Target: DUF6723 family protein from Paraburkholderia, MMVRRKMLITPSGKLAPDSSDDYVAYVTTSFEPLKGFFGELTIVRTTDGRKLYPFVGASRIGPYPTIDEARGGAAAAAAQFIEADLLNPE
Starting binder, a nanobody, with each chain numbered sequentially from its first residue: QVQLVESGGGLVQAGGSLRLSCAASGSTSNIQVMGWYRQAPGKQREVVATSNLNGKTLYADSVKGRFTISRDNDKNTVDLQMNNLKPEDTADYYCRATKIGPGFYLEYYWGQGTQVTVSS

In silico complex, binder last:
């Protein structure tokens, strides 16, 4: 198993997610010259280990002029993706 | 390590207004997002509104134009002004704070909730 050290997730075996506690989100940032800071978000659903974010075609989170803004943007995005998944978990 | 205390819930007639308040205490540095969630009987908890550090806000479509979130970063408080309340707004309302913890994982802290009941 290729286990990413930042996202060591063992699925809980729970049948379906029913709260934000059924997700783990990991936030870092990156910097691109001439653009600024970006949030780097990974979301894993703990019920089955599925990675919700990033996905193919996902918009980048940013740019922001500061690292703290990028962190806040990524945290807010996590809430949106988790809530969307709770409404229709597949 | 973060404690959240909600206030302002209660019984109100349709068309009325309430203001919810939430204060965070404890290890409040690095709180990235504060927001309000609600859960009606038999439904999943849903986001109502969030505010990040820079004042950017997000609202559920069902509350846009009626609810206003406001945040004071110096006091670590977040309020929800609820106007033109409808019976479908009846729910337990929860404050949530989101931090980036050690190891860069998001940590969620919840209040105990405050009941809002909107009678017709």
């Amino acid at each position: 198993m290729m286990v990413r050290r930042k996202m060591l997730i063992t699925p809980s075996g729970k049948l379906a997610p029913d709260s934000s506690d059924d997700y783990v989100a990991y936030v870092t940032t990156s910097f691109e010259p001439l653009k600024g800071f970006f949030g780097e978000l990974t979301i894993v659903r703990t019920t089955d280990g599925r990675k919700l974010y990033p996905f193919v075609g996902a918009s980048r989170i940013g740019p922001y002029p500061t690292i703290d803004e990028a962190r806040g943007g990524a945290a807010a995005a996590a809430a949106q993706f988790i809530e969307a998944d709770l409404l229709n978990p597949e | 390590q973060v404690q959240l205390v909600e206030s302002g819930g209660g019984l109100v007639q349709a068309g009325g207004s309430l203001r919810l308040s939430c204060a965070a205490s404890g290890s409040t540095s690095n709180i990235q997002v504060m927001g309000w969630y609600r859960q009606a009987p038999g439904k999943q908890r849903e986001v109502v509104a969030t505010s990040n550090l820079n004042g950017k806000t997000l609202y559920a479509d069902s509350v846009k134009g009626r609810f206003t979130i406001s945040r004071d970063n110096d006091k670590n408080t977040v309020d929800l002004q609820m106007n033109n309340l409808k019976p479908e707004d009846t729910a337990d309302y929860y404050c949530r704070a989101t931090k980036i913890g050690p190891g860069f994982y998001l940590e969620y802290y919840w209040g105990q909730g405050t009941q809002v009941t909107v009678s017709s």

Both the structures and the binding outcomes below are predictions drawn from modeled complexes of target and binder; nothing here is measured.

## Round 1: Y105D

Problem: Y105 sits in the binder's CDR3. Can I order Y105D without worrying about losing binding against the baseline, meaning the best design so far (here, the starting nanobody)?

Solution: Yes, binding is predicted to hold about steady. In the baseline, the ring of Y105 rests against the target's M7, V24 and Y26. D105 is small and charged, and it keeps no lasting contact with the target; the modeled pose also changes. A plausible reading is that the tyrosine's contacts are worth little here, or that the new pose makes up for them. The baseline stays as it is.

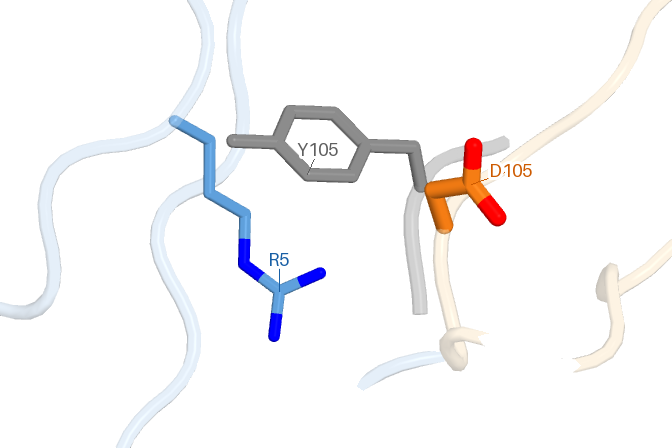
Close-up of Y105D with the old binder laid onto the new pose: old side chain gray, new one orange, target residue R5 blue. These views use one predicted model apiece and draw its polar contacts as dashes; a bond that most other predictions lack is treated as absent in the text.

## Round 2: N54K

Problem: N54 is in the binder's CDR2. I was wondering whether you might tell me if the N54K replacement makes this a weaker binder of the target.

Solution: Yes, a weaker binder, by prediction. N54 hydrogen-bonds to the target's E69 and lies against it. Lysine's positive charge might be expected to suit that acidic residue, yet the model gives no dependable placement for K54, so its contacts cannot be read. Perhaps the longer, more flexible side chain is harder to accommodate. N54 stays in the baseline.

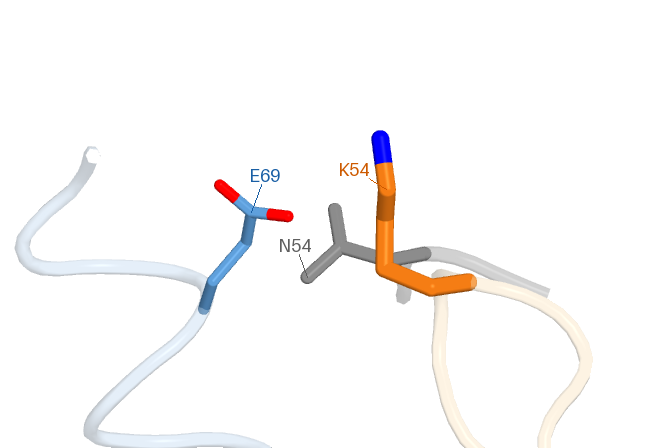
Close-up of N54K, with target residue E69.

## Round 3: L106R

Problem: L106 lies in CDR3. Following L106R, how does the binder compare with the baseline in its binding to the target?

Solution: It is predicted to bind worse. L106 packs against the target's A25, V27 and A75, and its backbone pairs with the backbone of A25. The model cannot place R106 reliably. The likely problem is polarity and size: a long, charged side chain is a poor match for a pocket lined with small, greasy residues. The replacement is dropped.

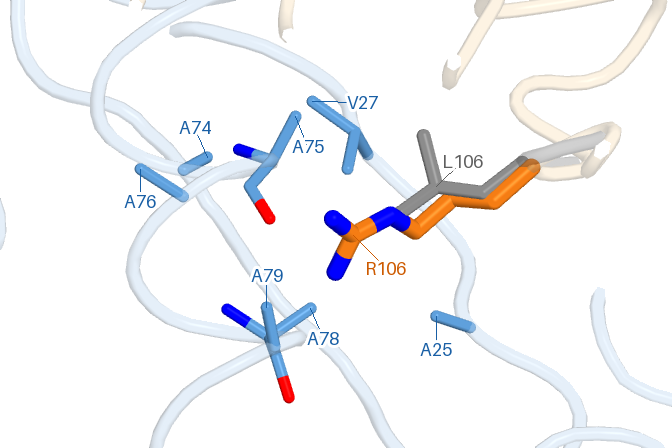
Close-up of L106R, laid onto the earlier design's pose, with target residues A25, V27, A74, A75, A76, A78 and A79.

## Round 4: F104Q

Problem: F104 is another CDR3 residue. Suppose F104Q were present. Would this become a poorer binder of the target?

Solution: No, it is expected to be about as good as before. F104 packs on the target's Y26 and T28, while its backbone hydrogen-bonds with the backbone of V27. Q104 keeps that backbone link and the contact with Y26, losing only T28. The retained contacts may be enough to offset the loss of the aromatic ring. With no predicted gain, the baseline keeps F104.

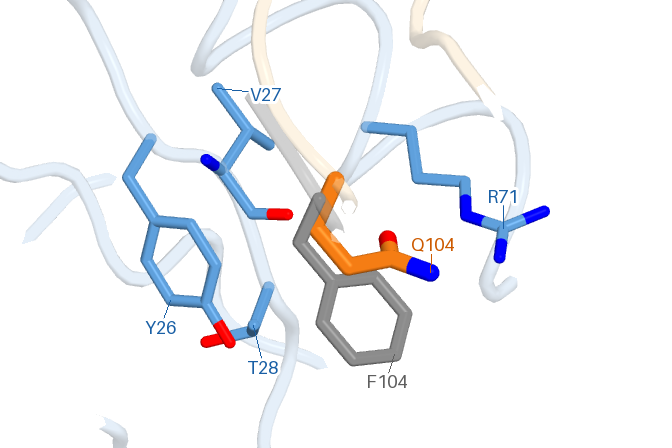
Close-up of F104Q, with target residues Y26, V27, T28 and R71.

## Round 5: N52H, L58I and Y108H

Problem: Here three replacements arrive together, N52H and L58I in CDR2 and Y108H in CDR3. Does this variant lose affinity for the target?

Solution: Yes, affinity is predicted to be lost. Beforehand, N52 just grazes the target's G72 and G73, L58 packs on Q80, and Y108 lightly meets S20, A25, A78 and I82. None of the three new side chains has a trustworthy position in the model, so the contacts do not explain the drop, and the blame cannot be divided among them. All three are set aside.

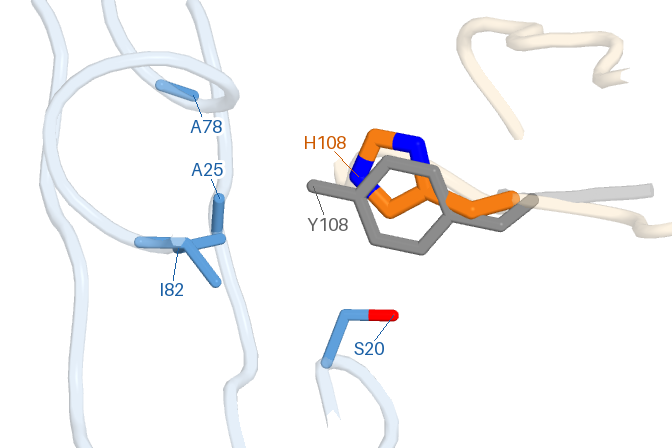
Close-up of Y108H, with target residues S20, A25, A78 and I82.

## Round 6: N52A

Problem: Now CDR2 position 52 changes alone. If we swap in the N52A variant, does the binder hold onto the target any differently?

Solution: Yes, it is predicted to hold on better. The local change is modest: N52 grazes G72 and G73, and A52 makes similarly light contact with G72 and A76. Elsewhere, the binder's Q44 now packs on the target's D18, while V33 gives up A76. Alanine's small, nonpolar side chain may simply sit more comfortably beside this glycine and alanine surface, though the contacts alone hardly account for the gain. N52A joins the baseline.

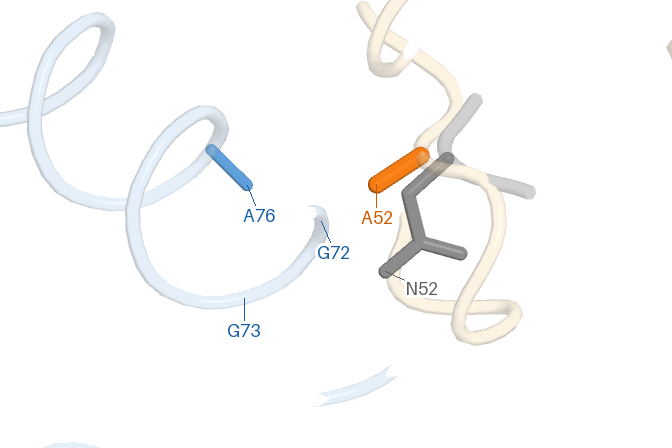
Close-up of N52A, with target residues G72, G73 and A76.

## Round 7: R96H, I100L and F104Y

Problem: All three of these replacements fall in CDR3. Can I order R96H, I100L and F104Y together without worrying about losing binding?

Solution: No, binding likely drops. Locally, little is missing: H96 keeps the hydrogen bond to the target's S20, L100 keeps V27 and R71 and adds A75, and Y104 retains every contact of F104. But the pose shifts. Q32 loses its side-chain hydrogen bond to the backbone of G72, V33 loses A75, and V47 loses E83. New contacts from V33 to A79 and from Y37 to S19 and L86 apparently do not compensate. No single replacement can be blamed, and none is kept.

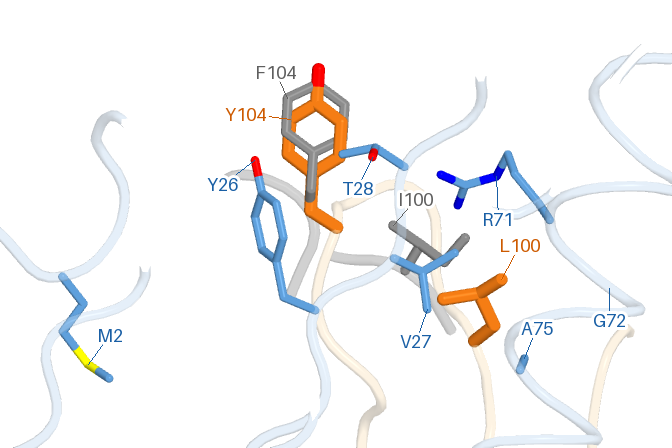
Close-up of F104Y and I100L, with target residues M2, Y26, V27, T28, R71, G72 and A75.

## Round 8: N54G, L58F and F104Y

Problem: This set pairs two CDR2 replacements, N54G and L58F, with F104Y in CDR3. I was wondering whether you might tell me if it makes a weaker binder.

Solution: Not weaker; stronger, in fact, according to the prediction. Oddly, several contacts disappear. N54 hydrogen-bonds to the target's Y64 and packs on Y64 and E69, whereas G54 only brushes E69. F58 packs on Q80 as L58 does, and Y104 matches F104's contacts. V33 regains A76, but Q44 loses D18 and R96 loses its hydrogen bond to S20. The contacts do not explain the improvement, and the credit belongs to the set as a whole. All three replacements enter the baseline.

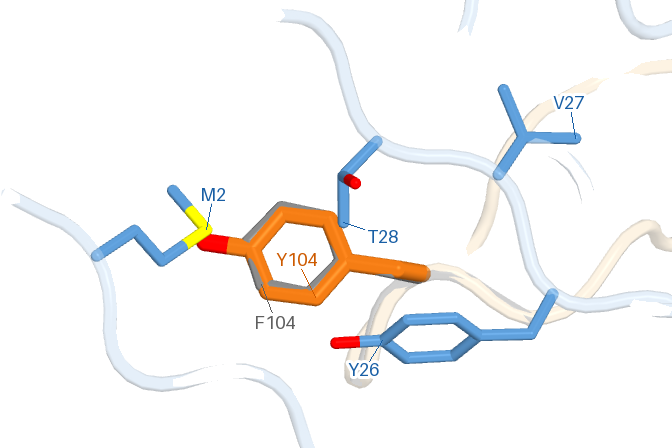
Close-up of F104Y, with target residues M2, Y26, V27 and T28.

## Round 9: Q32Y

Problem: Q32 sits in CDR1. Following Q32Y, how does the binder compare with the baseline in its binding to the target?

Solution: It is predicted to bind better. Q32 packs on the target's R71 and uses its side chain to hydrogen-bond to the backbone of G72. Y32 hydrogen-bonds to D68 and R71 instead, and packs on D68, R71 and G72. Tyrosine probably suits this spot because it combines a broad aromatic face with a polar hydroxyl, next to a surface that is itself charged. As the only change, Q32Y earns the predicted gain outright and is carried forward.

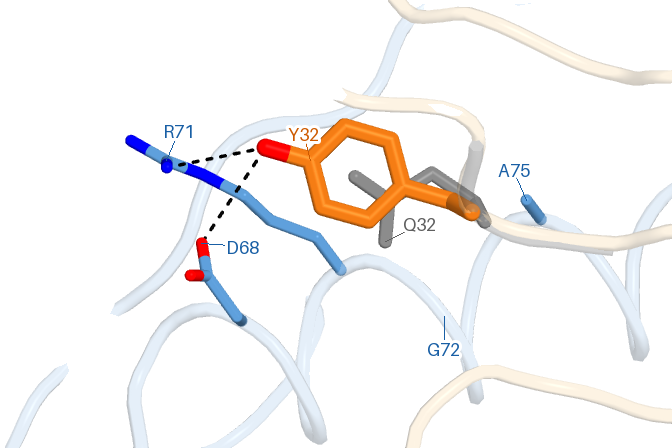
Close-up of Q32Y, with target residues D68, R71, G72 and A75.

## Round 10: Y104V

Problem: CDR3 position 104 now holds a tyrosine. Suppose Y104V were present. Would this become a poorer binder of the target?

Solution: Yes, a poorer one, by prediction. Yet V104 is modeled touching the same residues, Y26 and T28, with the backbone pairing to V27 intact. Valine is shorter than phenylalanine, glutamine or tyrosine, all of which fare acceptably here in at least one design, so reduced reach is a reasonable guess. The contact record does not prove it. Y104 stays.

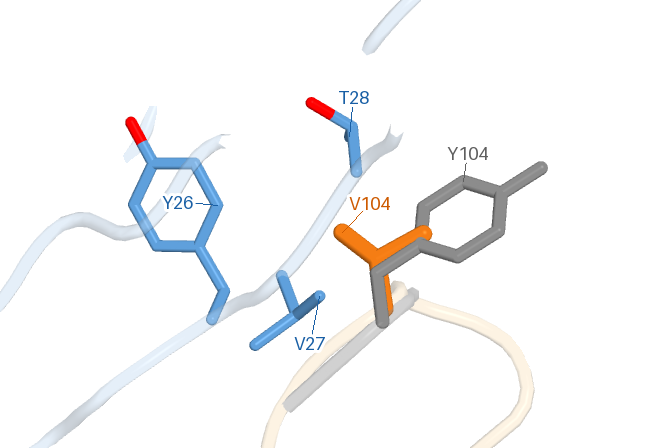
Close-up of Y104V, with target residues Y26, V27 and T28.

## Round 11: Y105F

Problem: Back to CDR3 position 105, this time keeping the ring and removing only its hydroxyl. Does the Y105F variant lose affinity for the target?

Solution: No, affinity is predicted to be roughly preserved. Y105 packs on M7, V24 and Y26; F105 keeps V24 and Y26 but lets go of M7. The hydroxyl therefore seems dispensable, which fits the earlier tolerance of aspartate at this position. The baseline keeps Y105.

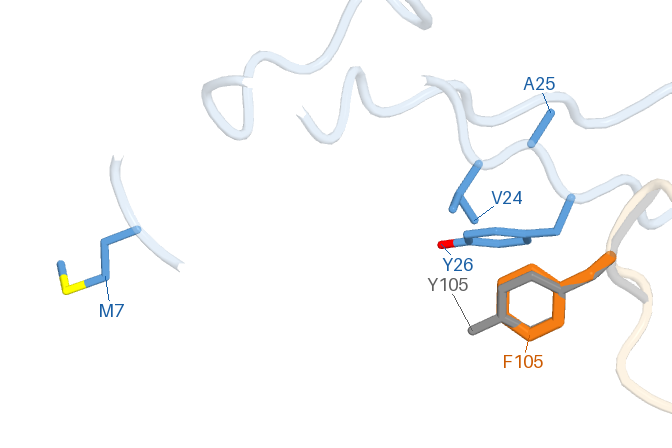
Close-up of Y105F, with target residues M7, V24, A25 and Y26.

## Round 12: F58L

Problem: F58, in CDR2, came in with two companions. If we swap in the F58L variant, does the binder hold onto the target any differently?

Solution: Not really; the prediction is about the same as before. Both F58 and L58 pack on the target's Q80. Either bulky hydrophobic side chain apparently serves, so the phenylalanine is unlikely to be a major source of the earlier gain. F58 remains in the baseline.

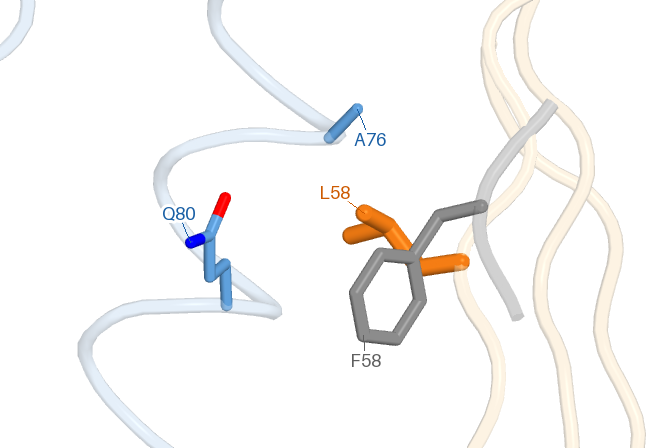
Close-up of F58L, with target residues A76 and Q80.

## Round 13: Y32R

Problem: CDR1 position 32 faces both an acidic and a basic target residue. Can I order Y32R without worrying about losing binding?

Solution: No, binding likely drops. R32 forms a salt bridge with D68, but it also brings a positive charge close to the target's R71, and the packing on D68 and G72 is gone. Two contacts appear nearby: L53 packs on E69, and the backbone of G54 hydrogen-bonds to Y64. Repulsion from R71 probably offsets much of what the salt bridge offers. Y32 stays.

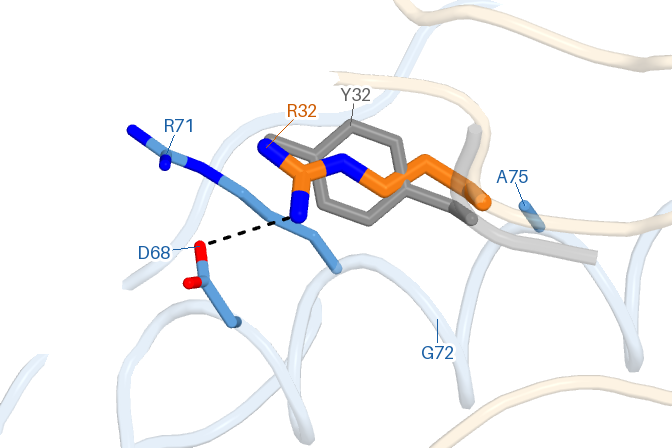
Close-up of Y32R, with target residues D68, R71, G72 and A75.

## Round 14: Y32I, V33I and F58G

Problem: Two CDR1 replacements, Y32I and V33I, combine with F58G in CDR2. I was wondering whether you might tell me if this makes a weaker binder.

Solution: Yes, a far weaker one, by prediction. The baseline has Y32 hydrogen-bonding to D68 and R71, V33 packing on A75 and A76, and F58 packing on Q80. None of the new side chains can be placed with confidence. Isoleucine cannot replace tyrosine's side-chain hydrogen bonds, and glycine has no side chain to cover Q80, so either loss could contribute. The shares remain unknown, and the whole set is rejected.

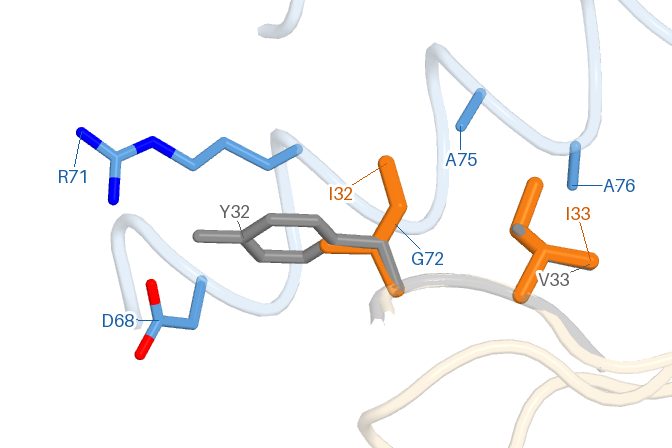
Close-up of Y32I and V33I, laid onto the earlier design's pose, with target residues D68, R71, G72, A75 and A76.

## Round 15: G103W

Problem: G103 is a CDR3 glycine. Following G103W, how does the binder compare with the baseline?

Solution: It is predicted to bind comparably. G103 only skims the target's Y26, and W103, despite its large aromatic ring, settles into no lasting contact. Added bulk probably brings no benefit if it finds no surface to cover. The glycine is retained.

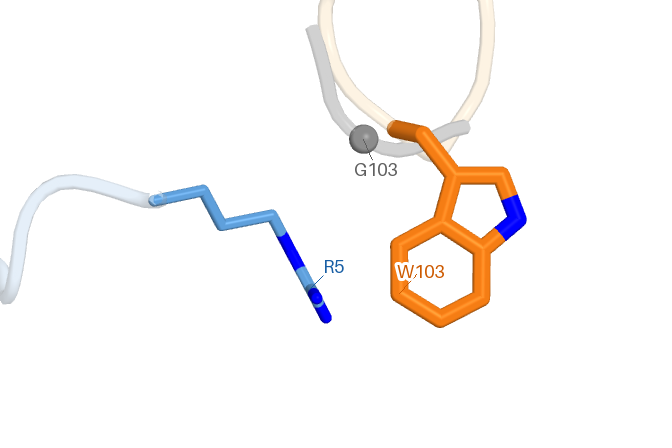
Close-up of G103W, with target residue R5.

## Round 16: K56T

Problem: K56 belongs to CDR2. Suppose K56T were present. Would this become a poorer binder of the target?

Solution: No, it is expected to be about as good as before. K56 has only a glancing contact with Y64, and T56 has no stable one. So little is at stake that losing the lysine's charge and length appears to cost almost nothing. The baseline is unchanged.

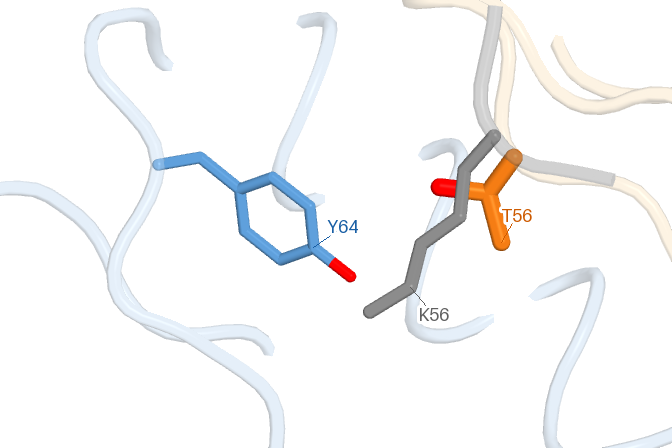
Close-up of K56T, with target residue Y64.

## Round 17: Y108L

Problem: CDR3 position 108 now changes by itself. Does the Y108L variant lose affinity for the target?

Solution: Yes, affinity is predicted to be lost, and by a large margin. Y108 merely grazes I82, and L108 grazes S20 and I82. Elsewhere, Q44 gains packing on L87 and R96 gains a salt bridge with E83, while V47 loses E83 and Y105 loses M7. These exchanges do not explain so large a fall. Tyrosine's ring or hydroxyl may matter in a way the contacts miss. Y108 stays.

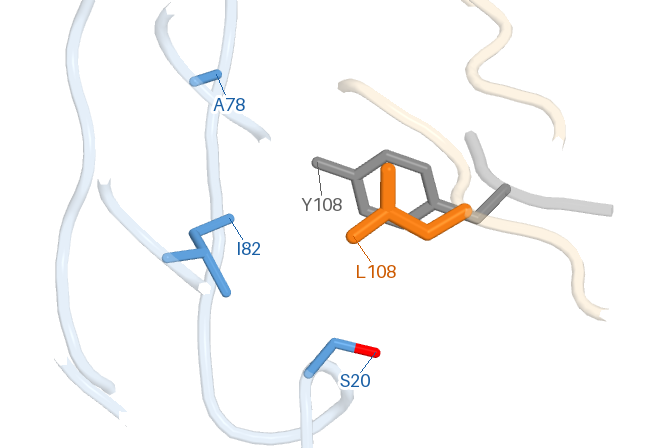
Close-up of Y108L, with target residues S20, A78 and I82.

## The final design

The overall best is the design from the Q32Y round, which carries Q32Y, N52A, N54G, L58F and F104Y. It is predicted to bind far better than the starting nanobody.

Final binder: QVQLVESGGGLVQAGGSLRLSCAASGSTSNIYVMGWYRQAPGKQREVVATSALGGKTFYADSVKGRFTISRDNDKNTVDLQMNNLKPEDTADYYCRATKIGPGYYLEYYWGQGTQVTVSS

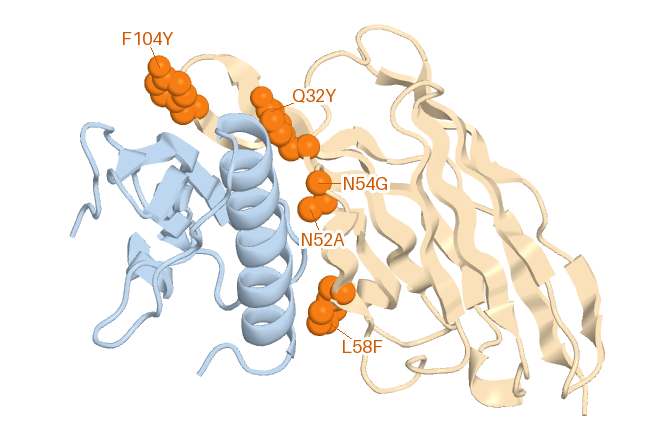
The whole final complex, target pale blue and binder pale orange, with the side chains that differ from the start as orange spheres.

## What this target wants from a binder

The predictions favor a tyrosine at binder position 32, where it can both pack and hydrogen-bond beside the target's D68 and R71. Arginine there is disfavored, probably because of R71, and isoleucine appears only in a set that fails badly.

Along the target's strand, binder residues 104 and 106 pair backbone to backbone with V27 and A25. Position 106 favors a greasy side chain such as leucine, and arginine is one to avoid. Position 104 accepts phenylalanine, tyrosine or glutamine, but not valine. I100 packs on V27 and R71; leucine there is tried only within a losing set, so its own effect is open.

Against the target's helices, V33 suits the small alanines A75 and A76, though its replacement is never tested alone. Position 58 favors phenylalanine or leucine over Q80. Alanine is favored at position 52. At position 54, lysine is best avoided, while glycine does well only as part of a set.

Y108 deserves protection even though its visible contacts are slight. Positions 56, 103 and 105 tolerate the changes tried, so they look like poor places to seek large gains.